A helical minibinder against a Chlamydiota protein domain

A tryptophan on a beta strand was the landmark of this site, with phenylalanines nearby, a polar loop just beyond it and a short helix alongside. The target was a Type I restriction enzyme R protein N-terminal domain-containing protein from Chlamydiota. Nothing was measured at the bench: every structure and outcome here was computed.

Target sequence: MASEKIYCPIRQEWVAALPEEYVRQSLITKMIRQLGFPVGLMGVERELSLMPHLSQAKMIPDRRIDIVCFGQGIHPAHALYPLLVIECKAVNLSTKVINQVTGYNHFLGAYFIAVANQHEIKFGWQNALKKEYAFIDFIPTYQDLLKSCQGLLNPPNK

Starting binder: DEEIRRLRRRLLREIKREHERDFRAKHAGSSDPDRDEQLLEFLLDMIDNLVEHMMERRLAGASLEEIEEAGRELRRILRQ

Backbone model:
């Protein structure tokens, strides 16, 4: 029945246990317990306009991000910056779904993206030489993602 | 400039080969080799991105010596 609830450790509240919420909470649990993502740097159903790094931007789309994980000190201009953003779906992961995420990431500027449903995950990044997104079928660890960003932010001296 | 560009490409190839070799040794006998190959693809692309970032910000007009020094620094950063 629609009255069933599930606890969200990110929002610190009980929420309606709808199908997409189960996908979202299952992924959050895996991210925290298996992949090392820090609970305190994660957000759920976060409005794009409320991202700290977009506080002075105009013409931001009216859109919510299912899951965001921030990094500290991963951007030269912003103390908190989106490291990974994820869209959870109750349907098959089509090219249309992927294009929605890559589309809004032009405004958001997260280093990494993912889309997930109950059965599969597509984790993506943009290759700087090809200027295209590439995808793999799982989310790497938080440490792997941080290390990948550290060189981009702090290149060798000079 | 053509010599400098060839050095940059050679250093990138060498660094990626070293990283790939180390990765494969560490993951020898893996229970999920397809996952390992996907992770390797990601990590090698991140080296491409780092080098492109360095070229845009730091190494335009760099001497051969400066490029070799940047290569040593990059190897240091990419170590655990």
């Amino acid at each position: 029945m629609a009255s069933e609830k599930i606890y969200c450790p990110i929002r610190q509240e009980w929420v309606a246990a709808l199908p997409e919420e189960y996908v979202r909470q299952s992924l959050i649990t895996k991210m925290i317990r298996q992949l090392g993502f820090p609970v305190g740097l994660m957000g759920v159903e976060r409005e794009l306009s409320l991202m700290p790094h977009l506080s002075q931007a105009k013409m931001i789309p009216d859109r919510r991000i299912d899951i965001v994980c921030f990094g500290q000190g991963i951007h030269p201009a912003h103390a908190l910056y989106p490291l990974l953003v994820i869209e959870c779906k109750a349907v098959n992961l089509s090219t249309k779904v992927i294009n929605q995420v890559t589309g809004y990431n032009h405004f958001l500027g997260a280093y990494f993206i993912a889309v997930a449903n109950q059965h599969e995950i597509k984790f993506g990044w943009q290759n700087a030489l090809k200027k295209e997104y590439a995808f793999i079928d799982f989310i790497p660890t938080y440490q792997d993602l941080l290390k990948s960003c550290q060189g981009l932010l702090n290149p060798p001296n000079k | 400039d053509e010599e400098i560009r060839r050095l940059r490409r050679r250093l990138l190839r060498e660094i990626k080969r070293e990283h790939e070799r180390d990765f494969r040794a560490k993951h020898a006998g893996s229970s999920d080799p397809d996952r390992d190959e996907q992770l390797l693809e990601f990590l090698l692309d991140m080296i491409d991105n780092l080098v492109e970032h360095m070229m845009e910000r730091r190494l335009a007009g760099a001497s051969l010596e400066e490029i070799e020094e940047a290569g040593r620094e990059l190897r240091r950063i990419l170590r655990q």

The 80-residue binder laid its second helix across the site, with Phe42 and Met46 against the target's Trp125 and Phe112. Below, residues numbered above 100 are the target's, and all others are the binder's. Each round was built on the current lead and compared with it.

Round one changed leucine 39 to phenylalanine and histidine 53 to aspartate, and the variant was predicted to outperform the starting design. Phe39 kept the leucine's contacts with the target's Phe138 and Pro140 and also reached Asp144. Asp53 gave up the histidine's hold on Leu152, including a backbone hydrogen bond. A larger ring plausibly suited the aromatic and proline surface, though neither substitution was tested alone. Both were carried forward.

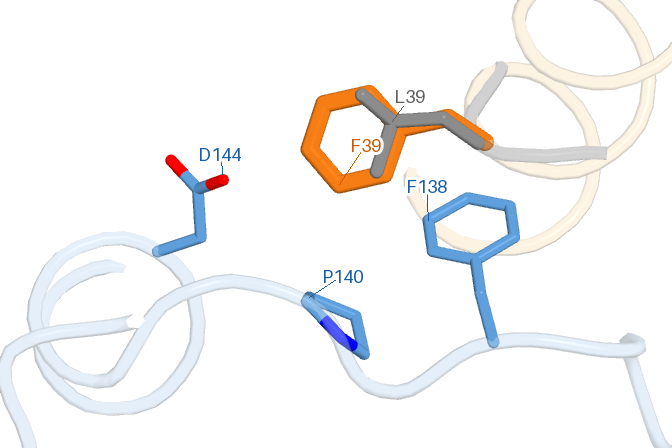
Leucine 39 to phenylalanine beside Phe138, Pro140 and Asp144, with the old side chain gray, the new one orange and target residues blue. Only one of the repeated predictions is pictured each time, with dashes for its possible hydrogen bonds; a bond that most other predictions lack is treated as absent in the text.

Round two tried arginine 35 to leucine with glutamate 66 to isoleucine, and the predicted effect was much weaker binding. Arg35 had rested on the target's Phe138, and Glu66 had formed a salt bridge with Lys158. The variant could not be placed reliably, so the lost charges were only a possible cause. The lead stood.

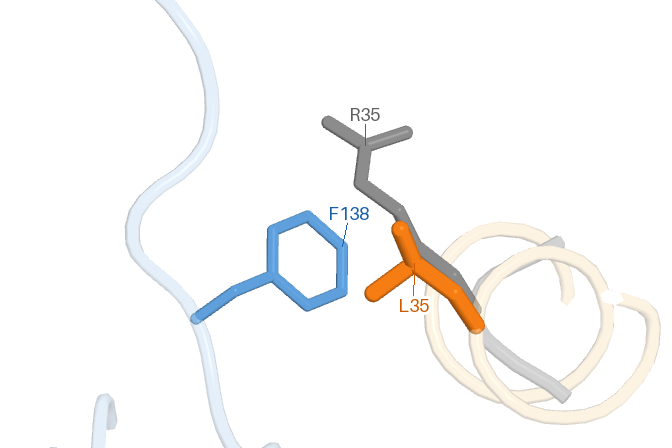
Arginine 35 to leucine, with the target's Phe138.

Round three, phenylalanine 42 to tyrosine with aspartate 48 to glutamate, left predicted affinity about level. Tyr42 kept the contacts with the target's Phe112, Phe123, Trp125 and Leu145 and added a hydrogen bond to Ser148. Glu48, like the aspartate, bonded to Asn127 and touched Leu129. These conservative substitutions apparently preserved what mattered, but neither was kept.

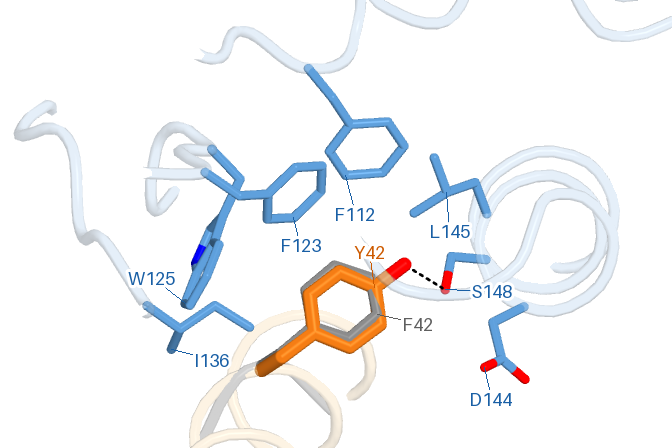
Phenylalanine 42 to tyrosine among the target's Phe112, Phe123, Trp125, Leu145 and Ser148.

In round four, phenylalanine 42 to methionine and leucine 50 to alanine left modelled binding essentially unaffected. Met42 lost the target's Phe123 but still met Phe112, Trp125 and Leu145. Leu50 had only grazed Gly151 and Leu152, so there was probably little to lose, and Ala50 settled against Gly151. The lead was unchanged.

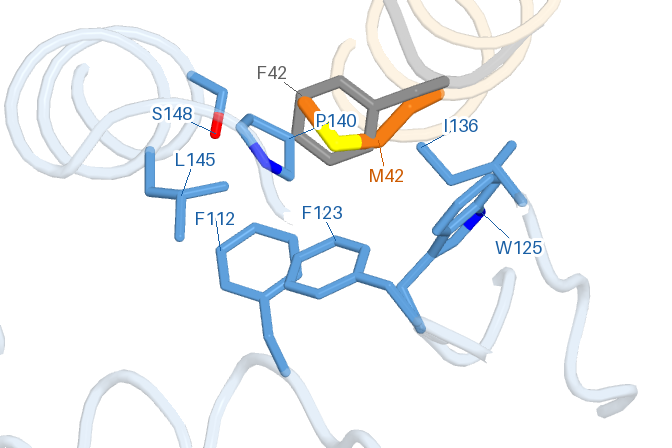
Phenylalanine 42 to methionine, with the target's Phe112, Phe123, Trp125 and Leu145.

Round five brought arginine 8 to phenylalanine and leucine 50 to histidine, which together favored predicted binding. Position 8, on the first helix, had no lasting contact with the target in either form. His50 hydrogen-bonded to the backbone of the target's Ser148 and lay against Leu152. Nearby, Asp53 gained Leu152 and a bond to the Leu153 backbone, while Arg57 met Leu153. I would infer that the polar ring helped secure this loop, although it was not isolated. This became the current lead.

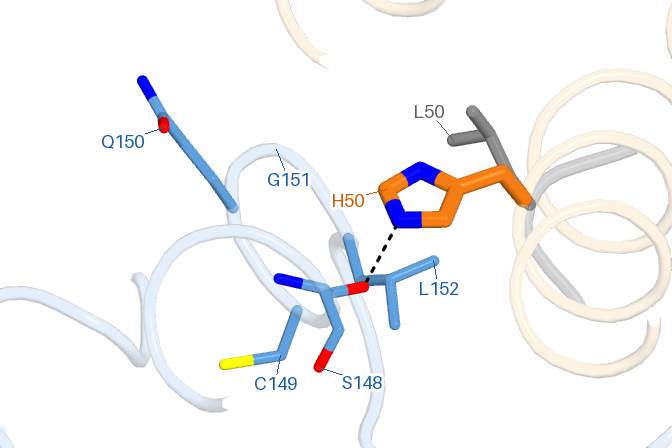
Leucine 50 to histidine beside the target's Ser148, Gly151 and Leu152.

Round six introduced leucine 7 to glutamate and methionine 55 to lysine, and the variant was predicted to perform far worse. Neither position engaged the target before or after. Yet His50 traded its bond to Ser148 for one to Gly151, Asp53 released the loop, and Asp34 approached the like-charged Asp137. Charges replacing hydrophobic side chains may have disturbed the binder's own packing. Both were dropped.

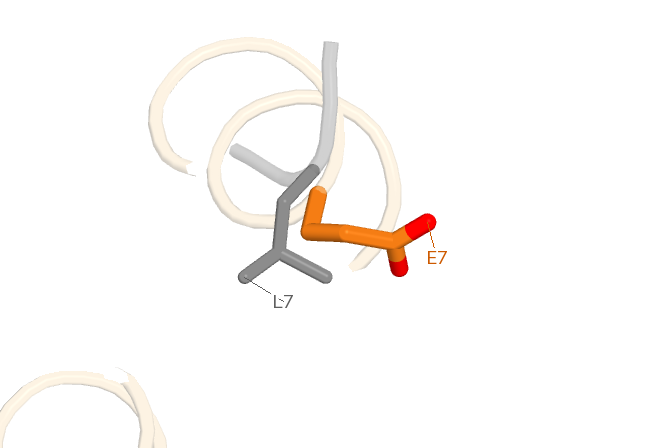
Leucine 7 to glutamate, with the old binder laid onto the new pose and no target residue close enough to draw.

Round seven paired phenylalanine 42 to leucine with glutamine 80 to arginine, and binding was expected to weaken sharply. Leu42 still touched the target's Phe112, Phe123 and Trp125 but lost Ser148, and Phe39 came off Phe138. At the binder's tip, Arg80 bonded to Gln150 where the glutamine had only brushed Lys147. Short, branched leucine may have filled the pocket poorly, but methionine had been tolerated, and the contacts did not fully explain the drop. The pair was discarded.

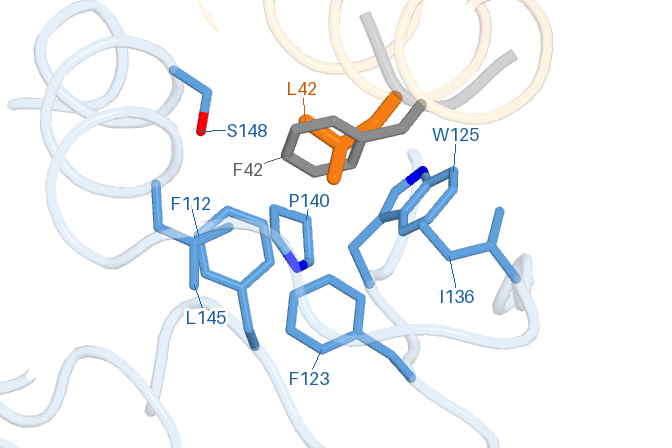
Phenylalanine 42 to leucine, with the target's Phe112, Phe123, Trp125 and Ser148.

Round eight, aspartate 45 to glycine with glutamine 80 to lysine, produced no clear change in predicted affinity. Gly45 lost the aspartate's hydrogen bonds to the target's Trp125 and Asn127, and Lys80 made no persistent contact. Either those bonds were worth little, or new contacts from Phe42 to Pro140 and Asp48 to Asn127 compensated. The lead stayed.

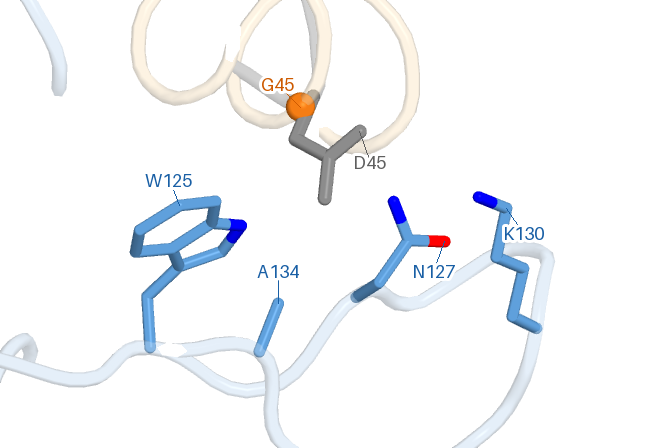
Aspartate 45 to glycine near the target's Trp125 and Asn127.

Round nine changed glutamate 41 to leucine and aspartate 45 to serine, leaving computed binding much as before. Leu41 leaned on the target's Trp125, which the glutamate had merely skimmed, and Ser45 kept the hydrogen bonds to Trp125 and Asn127. Neither acid seemed essential, and neither substitution was adopted.

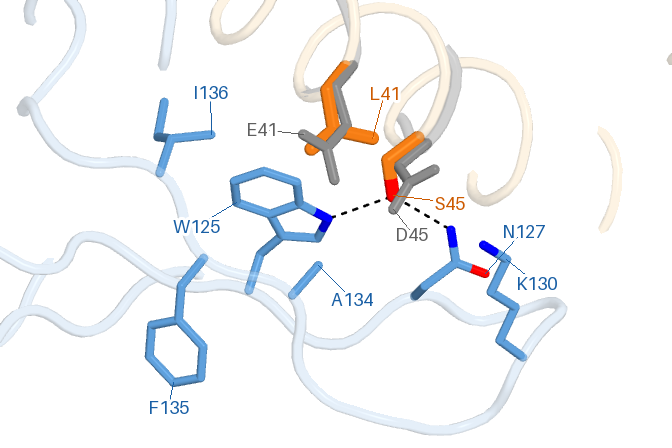
Aspartate 45 to serine and glutamate 41 to leucine, with the target's Trp125, Asn127, Ala134 and Ile136.

In round ten, arginine 35 to lysine with isoleucine 77 to phenylalanine was neutral for predicted binding. Lys35 still lay on the target's Phe138, consistent with a long, positive side chain suiting that ring. On the third helix, Phe77 kept Lys147 and exchanged Gln150 for Ser148, apparently an even trade. The lead held.

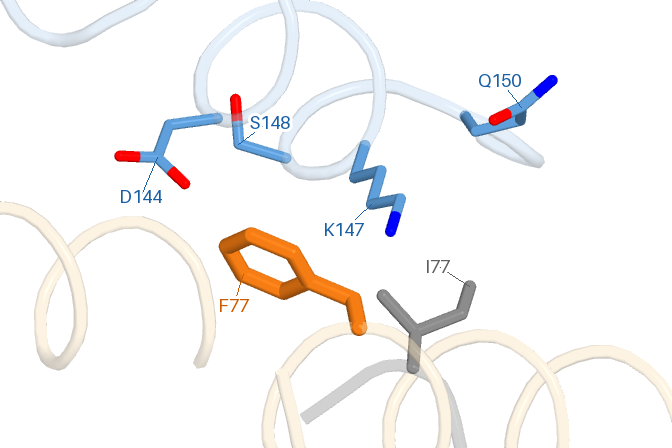
Isoleucine 77 to phenylalanine beside the target's Lys147, Ser148 and Gln150.

Round eleven tried methionine 46 to tryptophan and histidine 50 to isoleucine, and the variant was predicted to perform worse. Trp46 retained the methionine's partners, reached the target's Tyr111, Leu152 and Pro156, and bonded to the Ser148 backbone. Ile50 kept Leu152 but could not make the histidine's hydrogen bond, while Ile77 lost Lys147 and Gln150. Crowding by the indole or loss of the histidine could have outweighed the additions. Neither was retained.

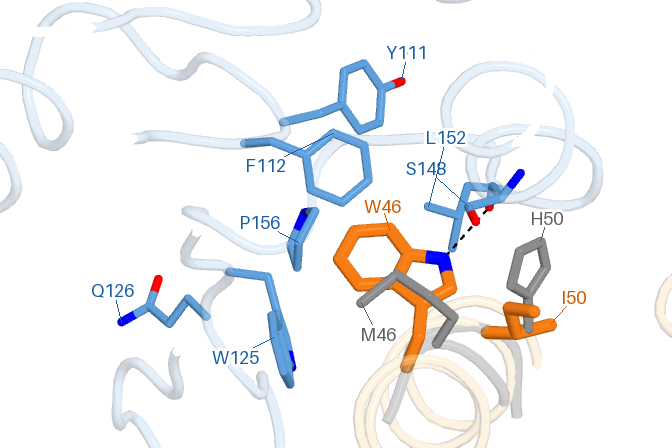
Methionine 46 to tryptophan and histidine 50 to isoleucine, with the target's Tyr111, Phe112, Trp125, Ser148, Leu152 and Pro156.

Round twelve combined glutamine 38 to histidine with arginine 57 to tryptophan, and the computed result was far weaker binding. Gln38 had spanned the target's Ile136, Asp137 and Phe138 and bonded to the Asp137 backbone, whereas His38 touched only Ile136. Trp57 met Pro155 instead of Leu153, and Asp53 let go of the loop. Both ends of the interface seemed to loosen, and the lead remained.

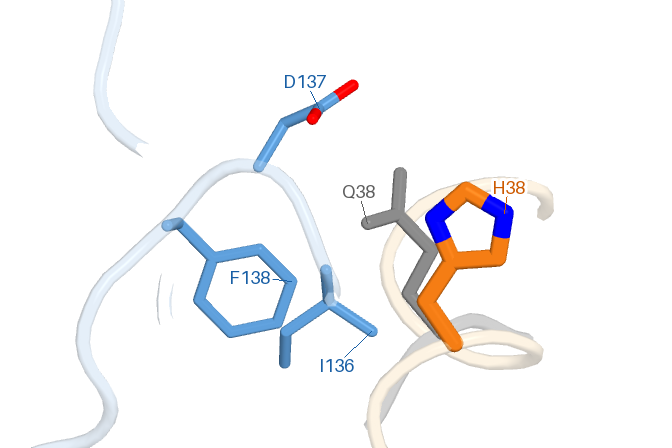
Glutamine 38 to histidine beside the target's Ile136, Asp137 and Phe138.

Round thirteen, glutamine 38 to tryptophan with asparagine 49 to tryptophan, lowered predicted affinity steeply. Both amides had bonded to target backbone, Gln38 at Asp137 and Asn49 at Gln126 and Ala128. No trustworthy arrangement emerged for the variant, so I can only suspect that bulky rings did not fit these close polar contacts. It was set aside.

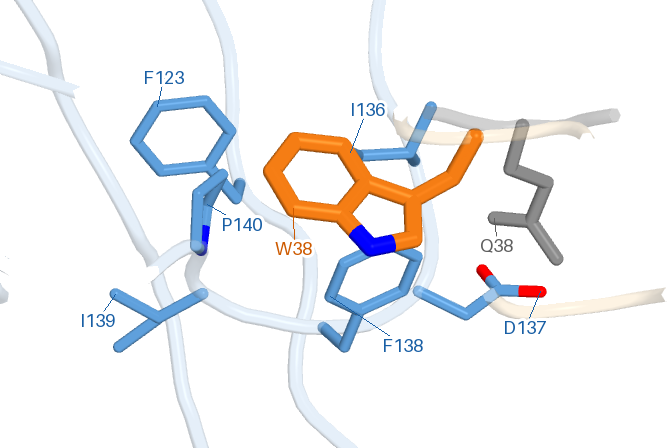
Glutamine 38 to tryptophan near the target's Ile136, Asp137 and Phe138, with the variant laid onto the earlier design's pose.

In round fourteen, glutamate 41 to histidine and aspartate 53 to asparagine made little difference to modelled binding. His41 rested on the target's Trp125, as leucine had. Asn53 lost Leu152 and the backbone bond, and only brushed Leu153 and Asn154, suggesting that the aspartate's contacts were not decisive. The lead was kept.

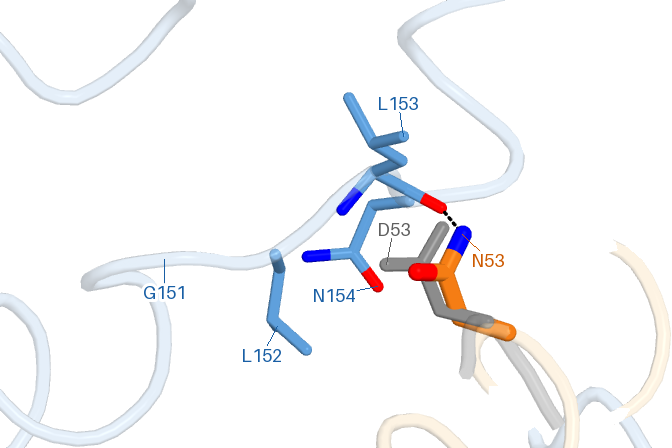
Aspartate 53 to asparagine beside the target's Leu152, Leu153 and Asn154.

Round fifteen applied phenylalanine 42 to methionine and histidine 50 to alanine, which strongly disfavored predicted binding. Met42 again lost the target's Phe123, and Ala50, lacking the bond to Ser148, only skimmed Gly151 and Leu152. The same two residues had been harmless in round four, when alanine replaced leucine. That pointed to losing the histidine as the likelier cost. Neither was carried forward.

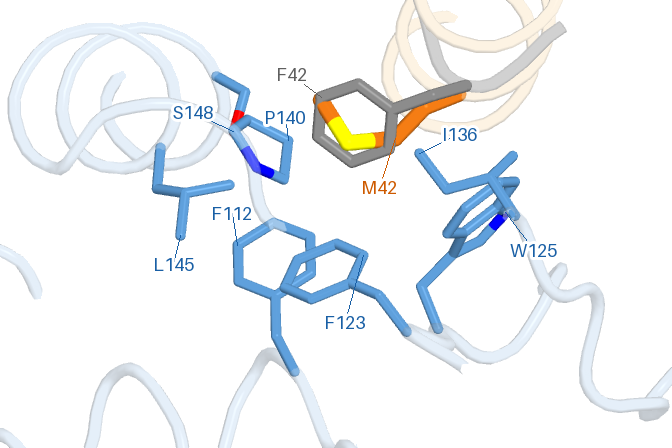
Phenylalanine 42 to methionine among the target's Phe112, Phe123, Trp125, Leu145 and Ser148.

Round sixteen changed glutamine 38 to arginine and arginine 57 to valine, and the variant was predicted to fall far below the current lead. Arg38 kept the target's Ile136 but bonded to the backbone of Phe135 instead of Asp137, and Val57 did not reach Leu153. The binder shifted, with His50 moving its bond to Gly151 and Asp53 leaving the loop. Either substitution could have started the slip, and both were dropped.

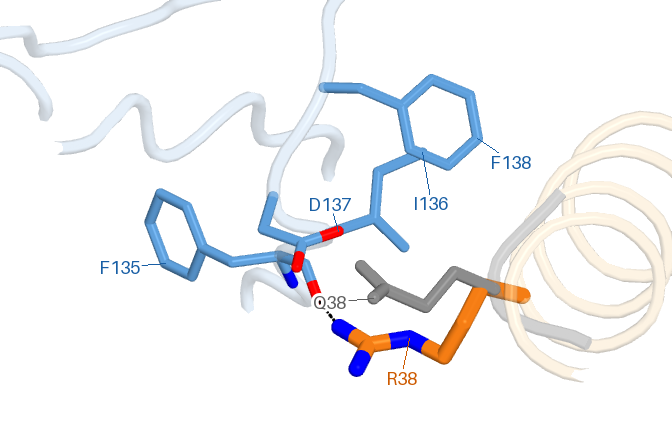
Glutamine 38 to arginine, with the target's Phe135, Ile136, Asp137 and Phe138.

The best design was therefore the one from round five, carrying Phe8, Phe39, His50 and Asp53. Its interface was modelled with confidence, and it was predicted to bind far better than the start.

Final binder: DEEIRRLFRRLLREIKREHERDFRAKHAGSSDPDRDEQFLEFLLDMIDNHVEDMMERRLAGASLEEIEEAGRELRRILRQ

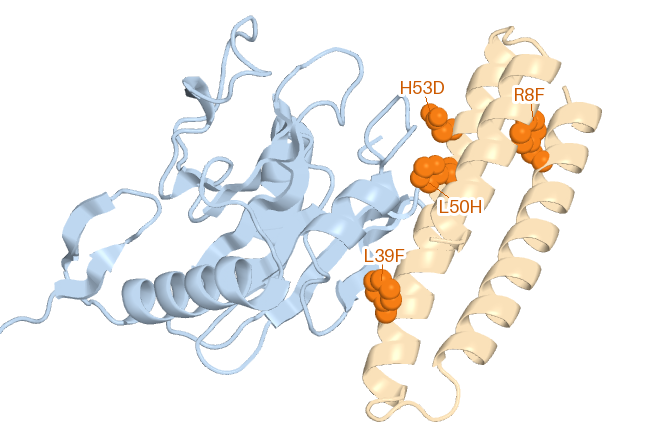
The final complex, with the target pale blue, the binder pale orange and side chains that differ from the start as orange spheres.

For this target, the predictions favored a helix with a hydrophobic center and polar anchors on either side. The center was Met46 and an aromatic ring at 42, phenylalanine or tyrosine, against the target's Phe112 and Trp125. At one end, the favored arrangement had Phe39 on Phe138 and Pro140, arginine or lysine at 35, and Gln38 bonded to the Asp137 backbone. Toward the other end, it had Asn49 and His50 bonded to target backbone and Arg57 reaching Leu153. Positions 41, 45, 48, 53 and 77 tolerated the alternatives tried.

The predictions disfavored variants that replaced Gln38 or His50, shortened or enlarged the side chain at 57, put tryptophan at 46 or 49 or leucine at 42, made 35 and 66 hydrophobic, or put charges at 7 and 55. Since substitutions always came in pairs, each of those warnings is an inference.